The target is a VRR-NUC domain-containing protein from Eubacteriales. The site spans two helices, the strand between them and the C-terminal tail, and the binder is a nanobody. The structures and binding effects described here are computed, not measured, and may be mistaken.

Target sequence: MTAPATSHKESYYQAKILQWLKRTYPAAFIWKAAAGPYSQGGIPDICAIIDGHFYGFEVKRPEGGRLSKLQELTIQKINAAGGTAAVVSYPADCQRIIEGAIQ

Starting nanobody: DVQLVESGGGLVQAGGSLGLSCAASGTISSVNIMGWYRQAPGKQREMVATSTYGGVTNYADSAKGRFTISRDNAKNTVYLQMNSLKPEDTAVYYCNYLSLLAPRPKAEYWGQGTQVTVSS

The predicted pose of the binder on its target:
């Protein structure tokens, strides 16, 4: 058996996570942030309200996506405000975070 | 790396109370989820209670109304107050720490566990 190719563009991982969220939480309100590549607030790529709780998922490629300082500060602000924001690559990362924040 | 030090386990009679604590040290992220999980003999590990850094709590159905999670972010410490204990609460209780900023694979850490035994 040959190992599959493991590297994709960030947009591939975003699409997989978005698809999984919509399938797994059909009552959730889910959107992609319209942030620019710089200075537009560092808002996570995928935002969701699930059972009344805000989530922000900053999607990075598993093999070395870098978190900008603005993205890091925004994640910190969201978490301090009572939401849950985190760096993710796969749907399983999102699942683990959601389980930790709500049932 | 994060180290977790659990305390507060022991033997208690049914109907009694115990308080658990877990202090995190090392490379602590400013954003994390901490919580308590338990594993009884022959059973899978299950969530008991979690707390986000911002103080949002989550409880398993079996814990609601009897257990209270709290945290002190200044001490990087999470607590579990367990009241009205039942023999079915007997398990090893594990502290869990999930970093929301750490690079994978070092996002999640577990304590070594503390035994809680509830006698009838």
């Amino acid at each position: 058996m040959t190992a599959p190719a493991t590297s994709h563009k960030e947009s591939y991982y975003q699409a997989k996570i978005l698809q999984w969220l919509k399938r797994t939480y059909p009552a959730a309100f889910i959107w992609k942030a319209a942030a620019g590549p710089y200075s537009q607030g560092g808002i996570p790529d995928i935002c969701a309200i699930i059972d009344g709780h805000f989530y922000g998922f900053e999607v990075k490629r598993p093999e070395g996506g870098r978190l900008s300082k603005l993205q890091e500060l925004t994640i910190q602000k969201i978490n301090a405000a009572g939401g849950t924001a985190a760096v993710v690559s796969y749907p399983a990362d999102c699942q683990r975070i959601i389980e930790g924040a709500i049932q | 790396d994060v180290q977790l030090v659990e305390s507060g386990g022991g033997l208690v009679q049914a109907g009694g109370s115990l308080g658990l604590s877990c202090a995190a040290s090392g490379t602590i992220s400013s954003v994390n989820i901490m919580g308590w999980y338990r594993q009884a003999p022959g059973k899978q590990r299950e969530m008991v209670a979690t707390s986000t850094y911002g103080g949002v709590t989550n409880y398993a159905d079996s814990a609601k109304g009897r257990f209270t999670i709290s945290r002190d972010n200044a001490k990087n410490t999470v607590y579990l107050q367990m009241n009205s204990l039942k023999p079915e609460d007997t398990a090893v209780y594990y502290c869990n720490y999930l970093s929301l900023l750490a690079p994978r694979p070092k996002a999640e850490y577990w304590g070594q566990g503390t035994q809680v035994t509830v006698s009838s």

Residues are numbered sequentially along each chain, without an antibody numbering scheme. Each variant added mutations to the best nanobody so far, the template, and was compared with it.

The first variant paired V56R with A102L and was predicted to bind much more tightly. In CDR2, Val56 had only packed against the target's His53, whereas arginine added a hydrogen bond to it. Position 102, in CDR3, had no steady contact before or after, so arginine is the likelier cause, though it was not tested alone. The nanobody's Ile33 also moved onto the target's Ile97, and its framework Tyr37 bonded to the target's Gly100 backbone. This became the template.

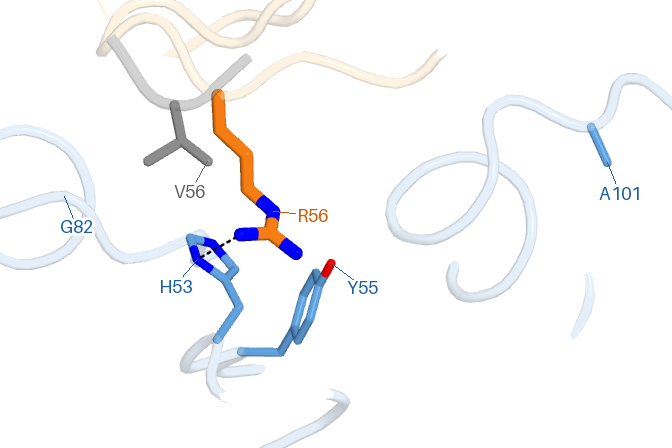
V56R near His53 and Tyr55, with the old side chain gray, the new one orange and target residues blue. Only one of the repeated predictions is pictured each time, with dashes for its possible hydrogen bonds; the text counts only contacts that most of the models share.

R56N with R104L reduced predicted binding. Asn56 traded the target's His53 for a hydrogen bond to its Gly82 backbone. In CDR3, Leu104 still touched the target's Asp93 but could not replace arginine's salt bridge.

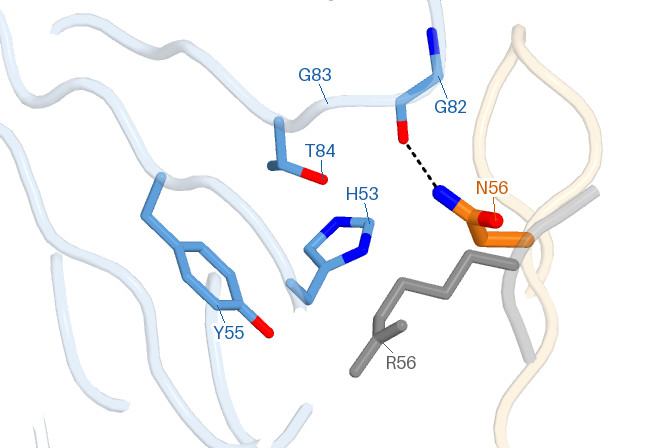
R56N beside the target's His53, Tyr55 and Gly82.

L101I brought a large predicted loss. Leu101, in CDR3, had rested on Glu72 and Ile75 of the target's helix, while isoleucine touched Glu72 and Leu67. The two are equal in size, so branching nearer the backbone probably spoiled the fit against Ile75.

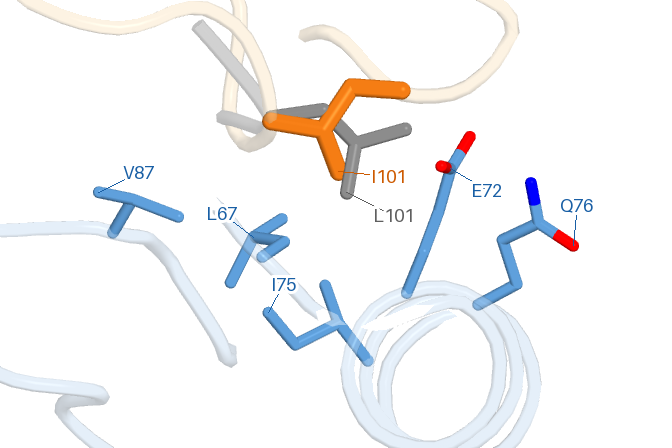
L101I among the target's Leu67, Glu72 and Ile75.

Combining R56V and R104E underperformed in silico. Val56 still packed on the target's His53, without the hydrogen bond. Glu104 lost steady contact with the target, as might be expected of an acid facing Asp93, and the pose shifted.

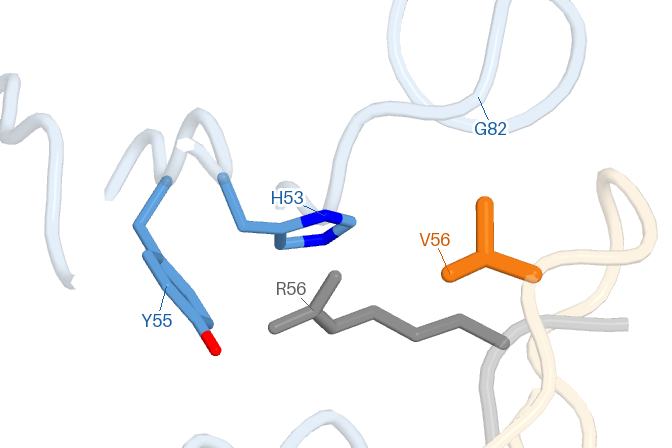
R56V near the target's His53 and Gly82.

R56Q and L98M together were predicted to diminish binding sharply. Gln56 left the target's His53 and only grazed Gly82 and Gly83. In CDR3, Met98 packed more fully on the target's Arg96 and Ile97 than leucine had, but that did not rescue the pair.

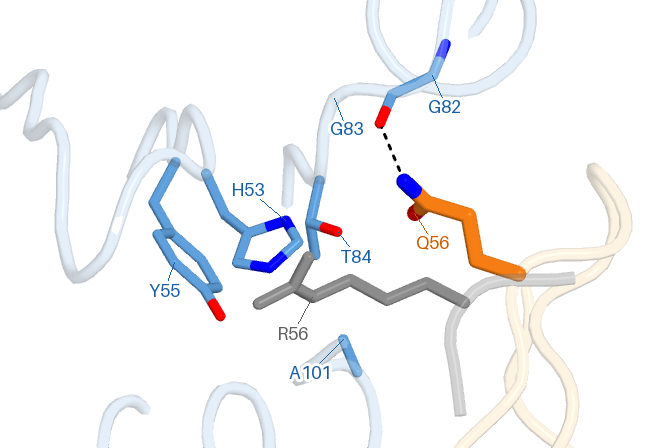
R56Q with the target's His53, Gly82 and Gly83.

With L98E alone, predicted binding fell steeply. Glutamate formed a salt bridge with the target's Arg96, but the nanobody's Tyr37 lost its hydrogen bonds to that arginine and to Gly100. The new charge may have competed for Arg96, which already paired with the nanobody's Glu108, and it suited the nonpolar Ile97 poorly.

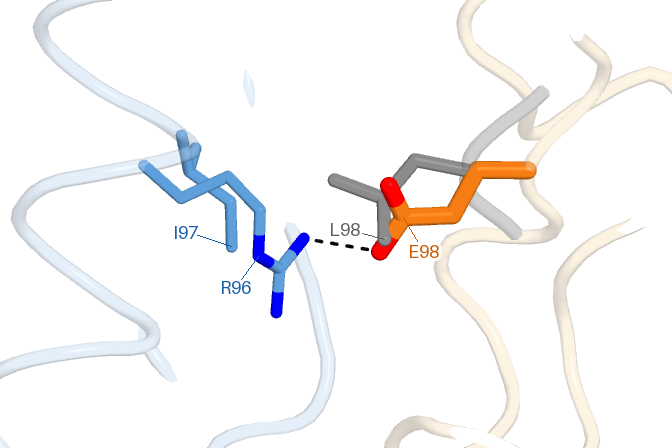
L98E facing the target's Arg96 and Ile97.

N96Q plus L101N underperformed by a wide margin in silico. In CDR3, Asn96 had hydrogen-bonded to the target's Arg96, and Leu101 had covered its Ile75. The variant could not be placed reliably on the target, leaving no new contacts to interpret.

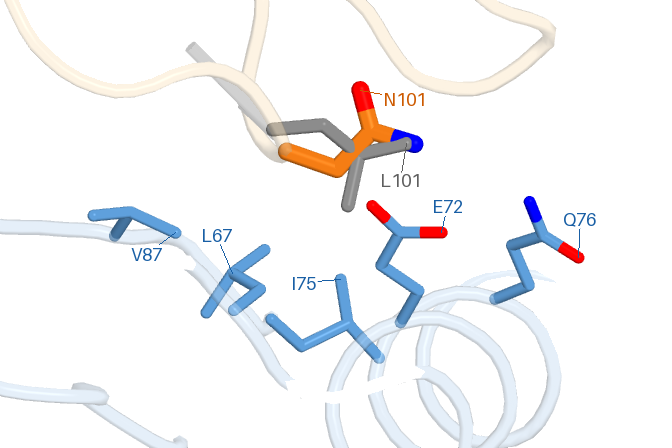
L101N and the target's Glu72, Ile75 and Gln76.

The L100M variant was predicted to bind far more weakly. Leu100, in CDR3, had packed on the target's Ala86 and Ile97 while making a backbone hydrogen bond with Val87. Methionine kept the bond but swapped Ile97 for Asn79, suggesting that leucine's compact, branched shape better fits between strand and helix.

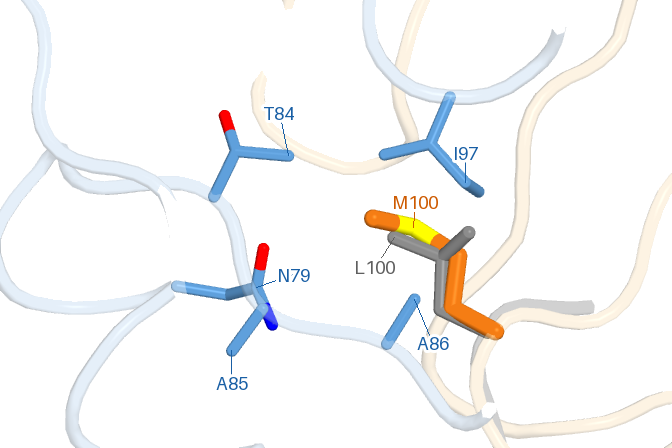
L100M near the target's Asn79, Ala86 and Ile97.

Pairing L101N with P103N gave a predicted loss. Asn101 left the target's Glu72 and Ile75 for Val87, and the pose shifted. Pro103 of CDR3 had made no steady contact, and its replacement merely brushed the target's Gly64, Gly65 and Val87. Losing nonpolar packing on the helix plausibly contributed.

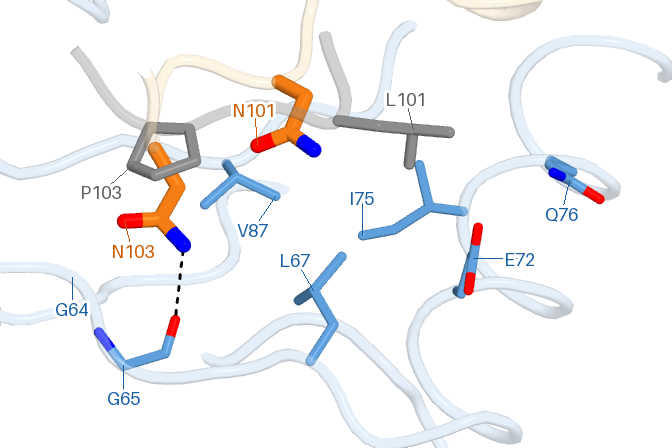
P103N and L101N near the target's Gly65, Ile75 and Val87.

V31S was predicted to boost binding. In CDR1, valine had leaned on the target's Gln76 and Asn79, two polar side chains. Serine hydrogen-bonded to Asn79, and the nanobody's Leu101 picked up Gln76. A small hydroxyl group seems to suit this part of the helix, and Ser31 joined the template.

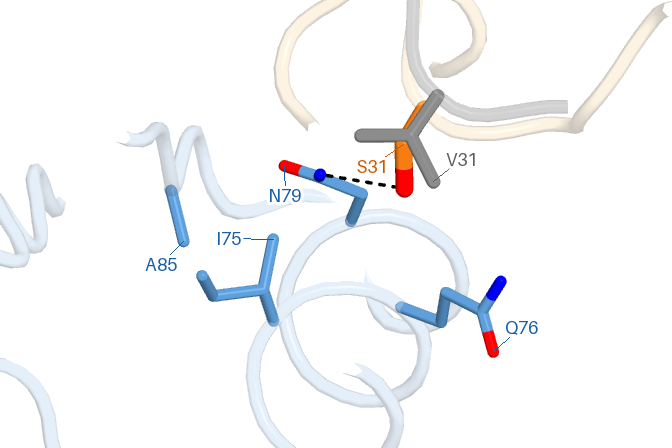
V31S beside the target's Gln76 and Asn79.

L101F with E108D left predicted binding essentially unchanged. Phe101 kept leucine's contacts with the target's Glu72, Ile75 and Gln76 and added Leu67. In CDR3, Asp108 preserved the salt bridge to the target's Arg96. Keeping the same chemistry was apparently enough to break even, and the template stayed as it was.

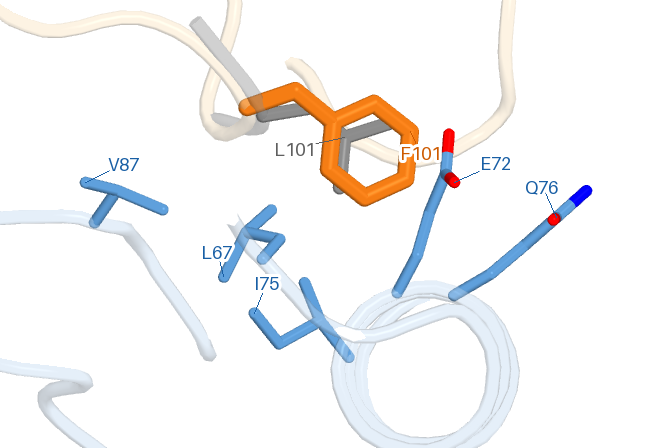
L101F among the target's Leu67, Glu72, Ile75 and Gln76.

A large predicted loss followed from S31D with R104W. Asp31 retained the hydrogen bond to the target's Asn79. Trp104 spread over the target's Asp93, Arg96 and Ile97, but the salt bridge vanished and the pose shifted. Broader packing may be a poor substitute for the charge pair, though the aspartate could share responsibility.

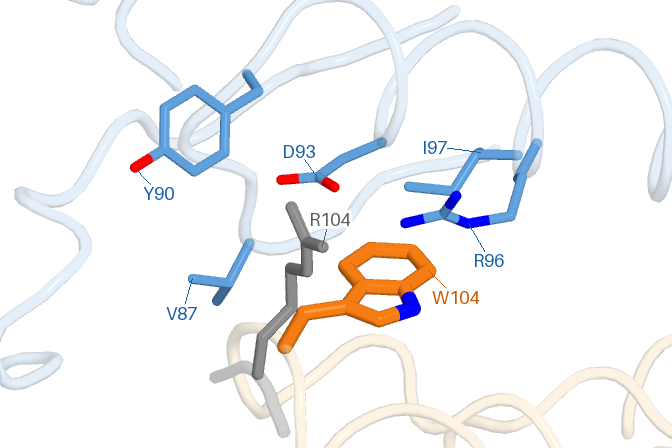
R104W near the target's Asp93, Arg96 and Ile97.

R56S with N58V, both in CDR2, greatly reduced predicted binding. In this template, Arg56 packed on the target's His53 and hydrogen-bonded to Tyr55, whereas serine hardly reached the surface. Val58 packed against the target's tail but lacked asparagine's hydrogen bond to the Ile98 backbone. Either lost bond could have mattered.

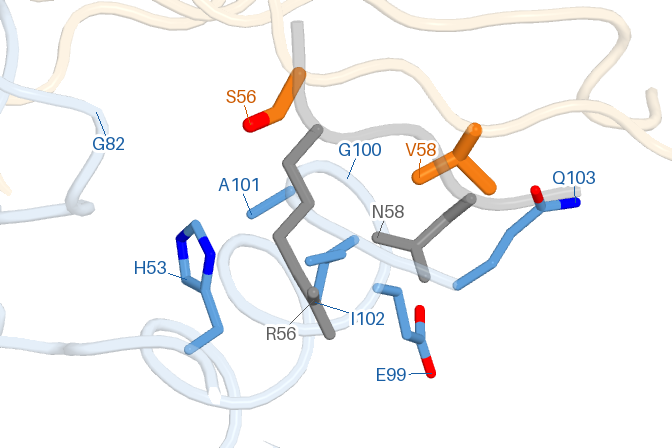
N58V and R56S near the target's His53, Ala101, Ile102 and Gln103.

L98Y with P103M outperformed the template in silico. Tyr98 lay against the target's Arg96 and Ile97, which leucine had only skimmed, and Met103 reached Lys60 and Val87, where proline had no steady contact. The nanobody's Arg104 also gained a hydrogen bond to the target's Ala92 backbone. Both larger side chains plausibly filled unused space, and they were carried forward together.

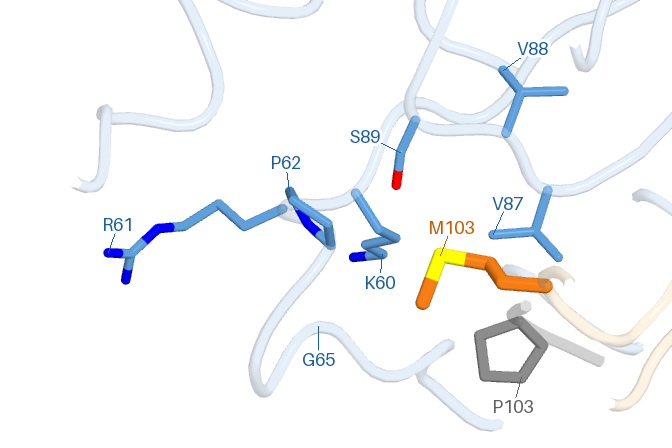
P103M beside the target's Lys60 and Val87.

L100Y with L102N was predicted to bind much more weakly. Tyr100 kept leucine's contacts and added the target's Thr84, while Asn102 lost a faint touch on Val87. Elsewhere, the nanobody's Ile33 lost the target's Ile97, and its Tyr37 lost hydrogen bonds to Arg96 and Gly100. The bulky ring may have displaced these neighbors.

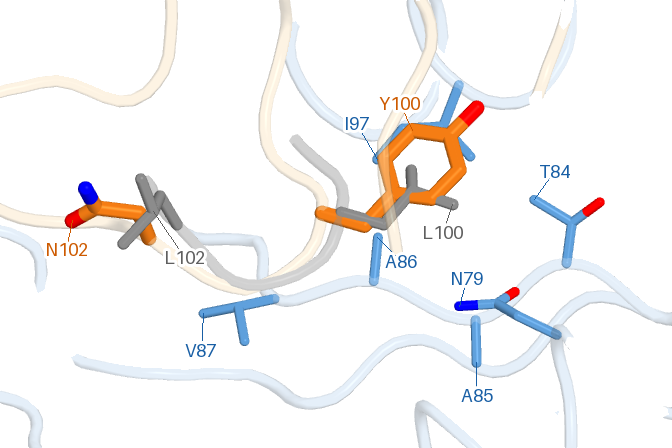
L100Y and L102N near the target's Thr84, Ala86, Val87 and Ile97.

R56V and R104E, now on the updated template, again reduced predicted binding. Val56 touched the target's His53 but had no bond to Tyr55, and Glu104 lost both Ala92 and Asp93. Nothing else changed at the interface, which points to the value of one or both arginines.

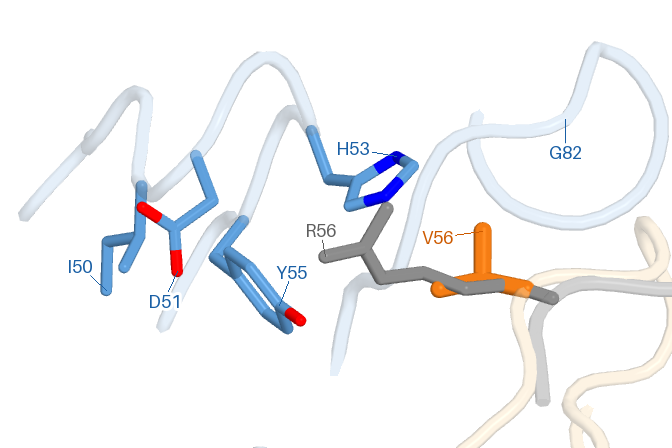
R56V near the target's His53 and Tyr55.

T50N with L100Y came out as a large predicted loss. In CDR2, Thr50 had no steady contact, and asparagine only just reached the target's Gly100. Tyr100 again added the target's Thr84, while the nanobody's Ile33, Asn58 and Arg104 each lost a contact. Tyrosine was common to two heavy losses, making it the likelier cause.

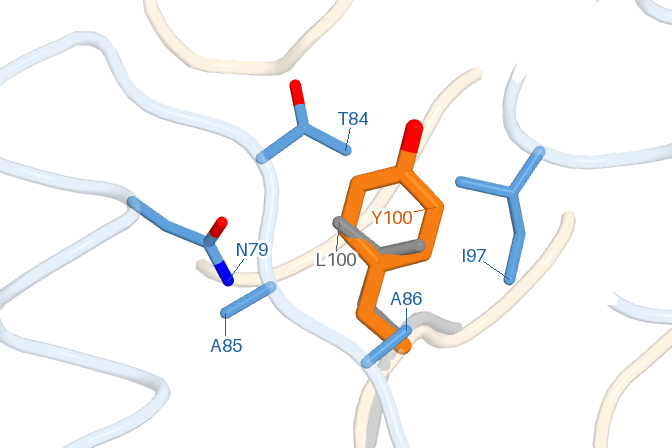
L100Y among the target's Thr84, Ala86 and Ile97.

Predicted binding was severely reduced by S31Y with L101R. These put a large ring where serine had bonded to the target's Asn79, and a charge where leucine had packed on Ile75 and Gln76. No dependable pose emerged, so contacts cannot say which mattered more.

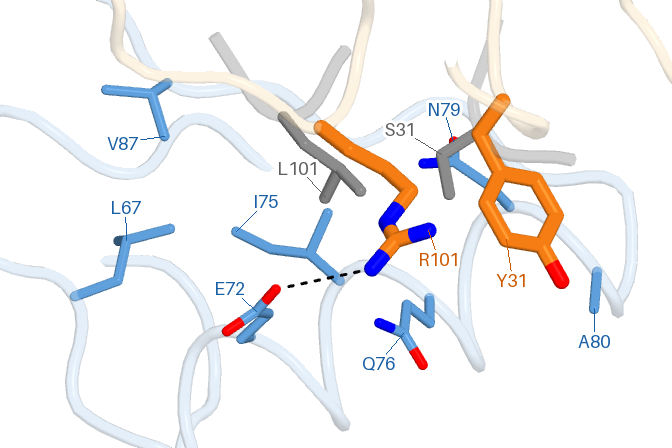
S31Y and L101R near the target's Ile75, Gln76 and Asn79.

The best design overall carried V31S, V56R, L98Y, A102L and P103M. It had a confidently modelled interface and was predicted to bind far more tightly than the starting nanobody.

Best design: DVQLVESGGGLVQAGGSLGLSCAASGTISSSNIMGWYRQAPGKQREMVATSTYGGRTNYADSAKGRFTISRDNAKNTVYLQMNSLKPEDTAVYYCNYYSLLLMRPKAEYWGQGTQVTVSS

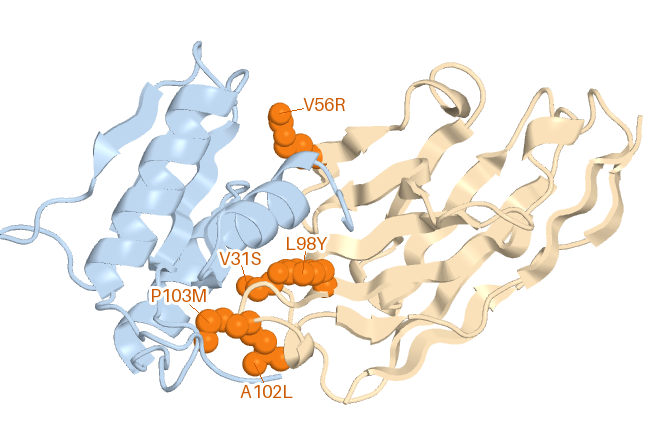
The final complex, with the target pale blue, the binder pale orange and the mutated side chains as orange spheres.

For this target, the predictions favor a nonpolar center in CDR3. Leucine suited position 100, with its side chain on the target's Ala86 and Ile97 and its backbone bonded to Val87. Position 101 did best covering the target's Ile75 with leucine, or with phenylalanine in one paired variant. Tyr98 and Met103 together extended that packing.

Around this center, the predictions favor specific polar partners: the nanobody's Ser31 for the target's Asn79, Arg56 for His53 and Tyr55, Asn58 for the Ile98 backbone, and Arg104 for Asp93. The target's Arg96 was held by the nanobody's Tyr37, Asn96 and an acid at 108, though much of this polar network was probed only in pairs or left untested. They argue against an acid at nanobody position 98, methionine or tyrosine at 100, isoleucine or polar residues at 101, and giving up the arginines at 56 and 104.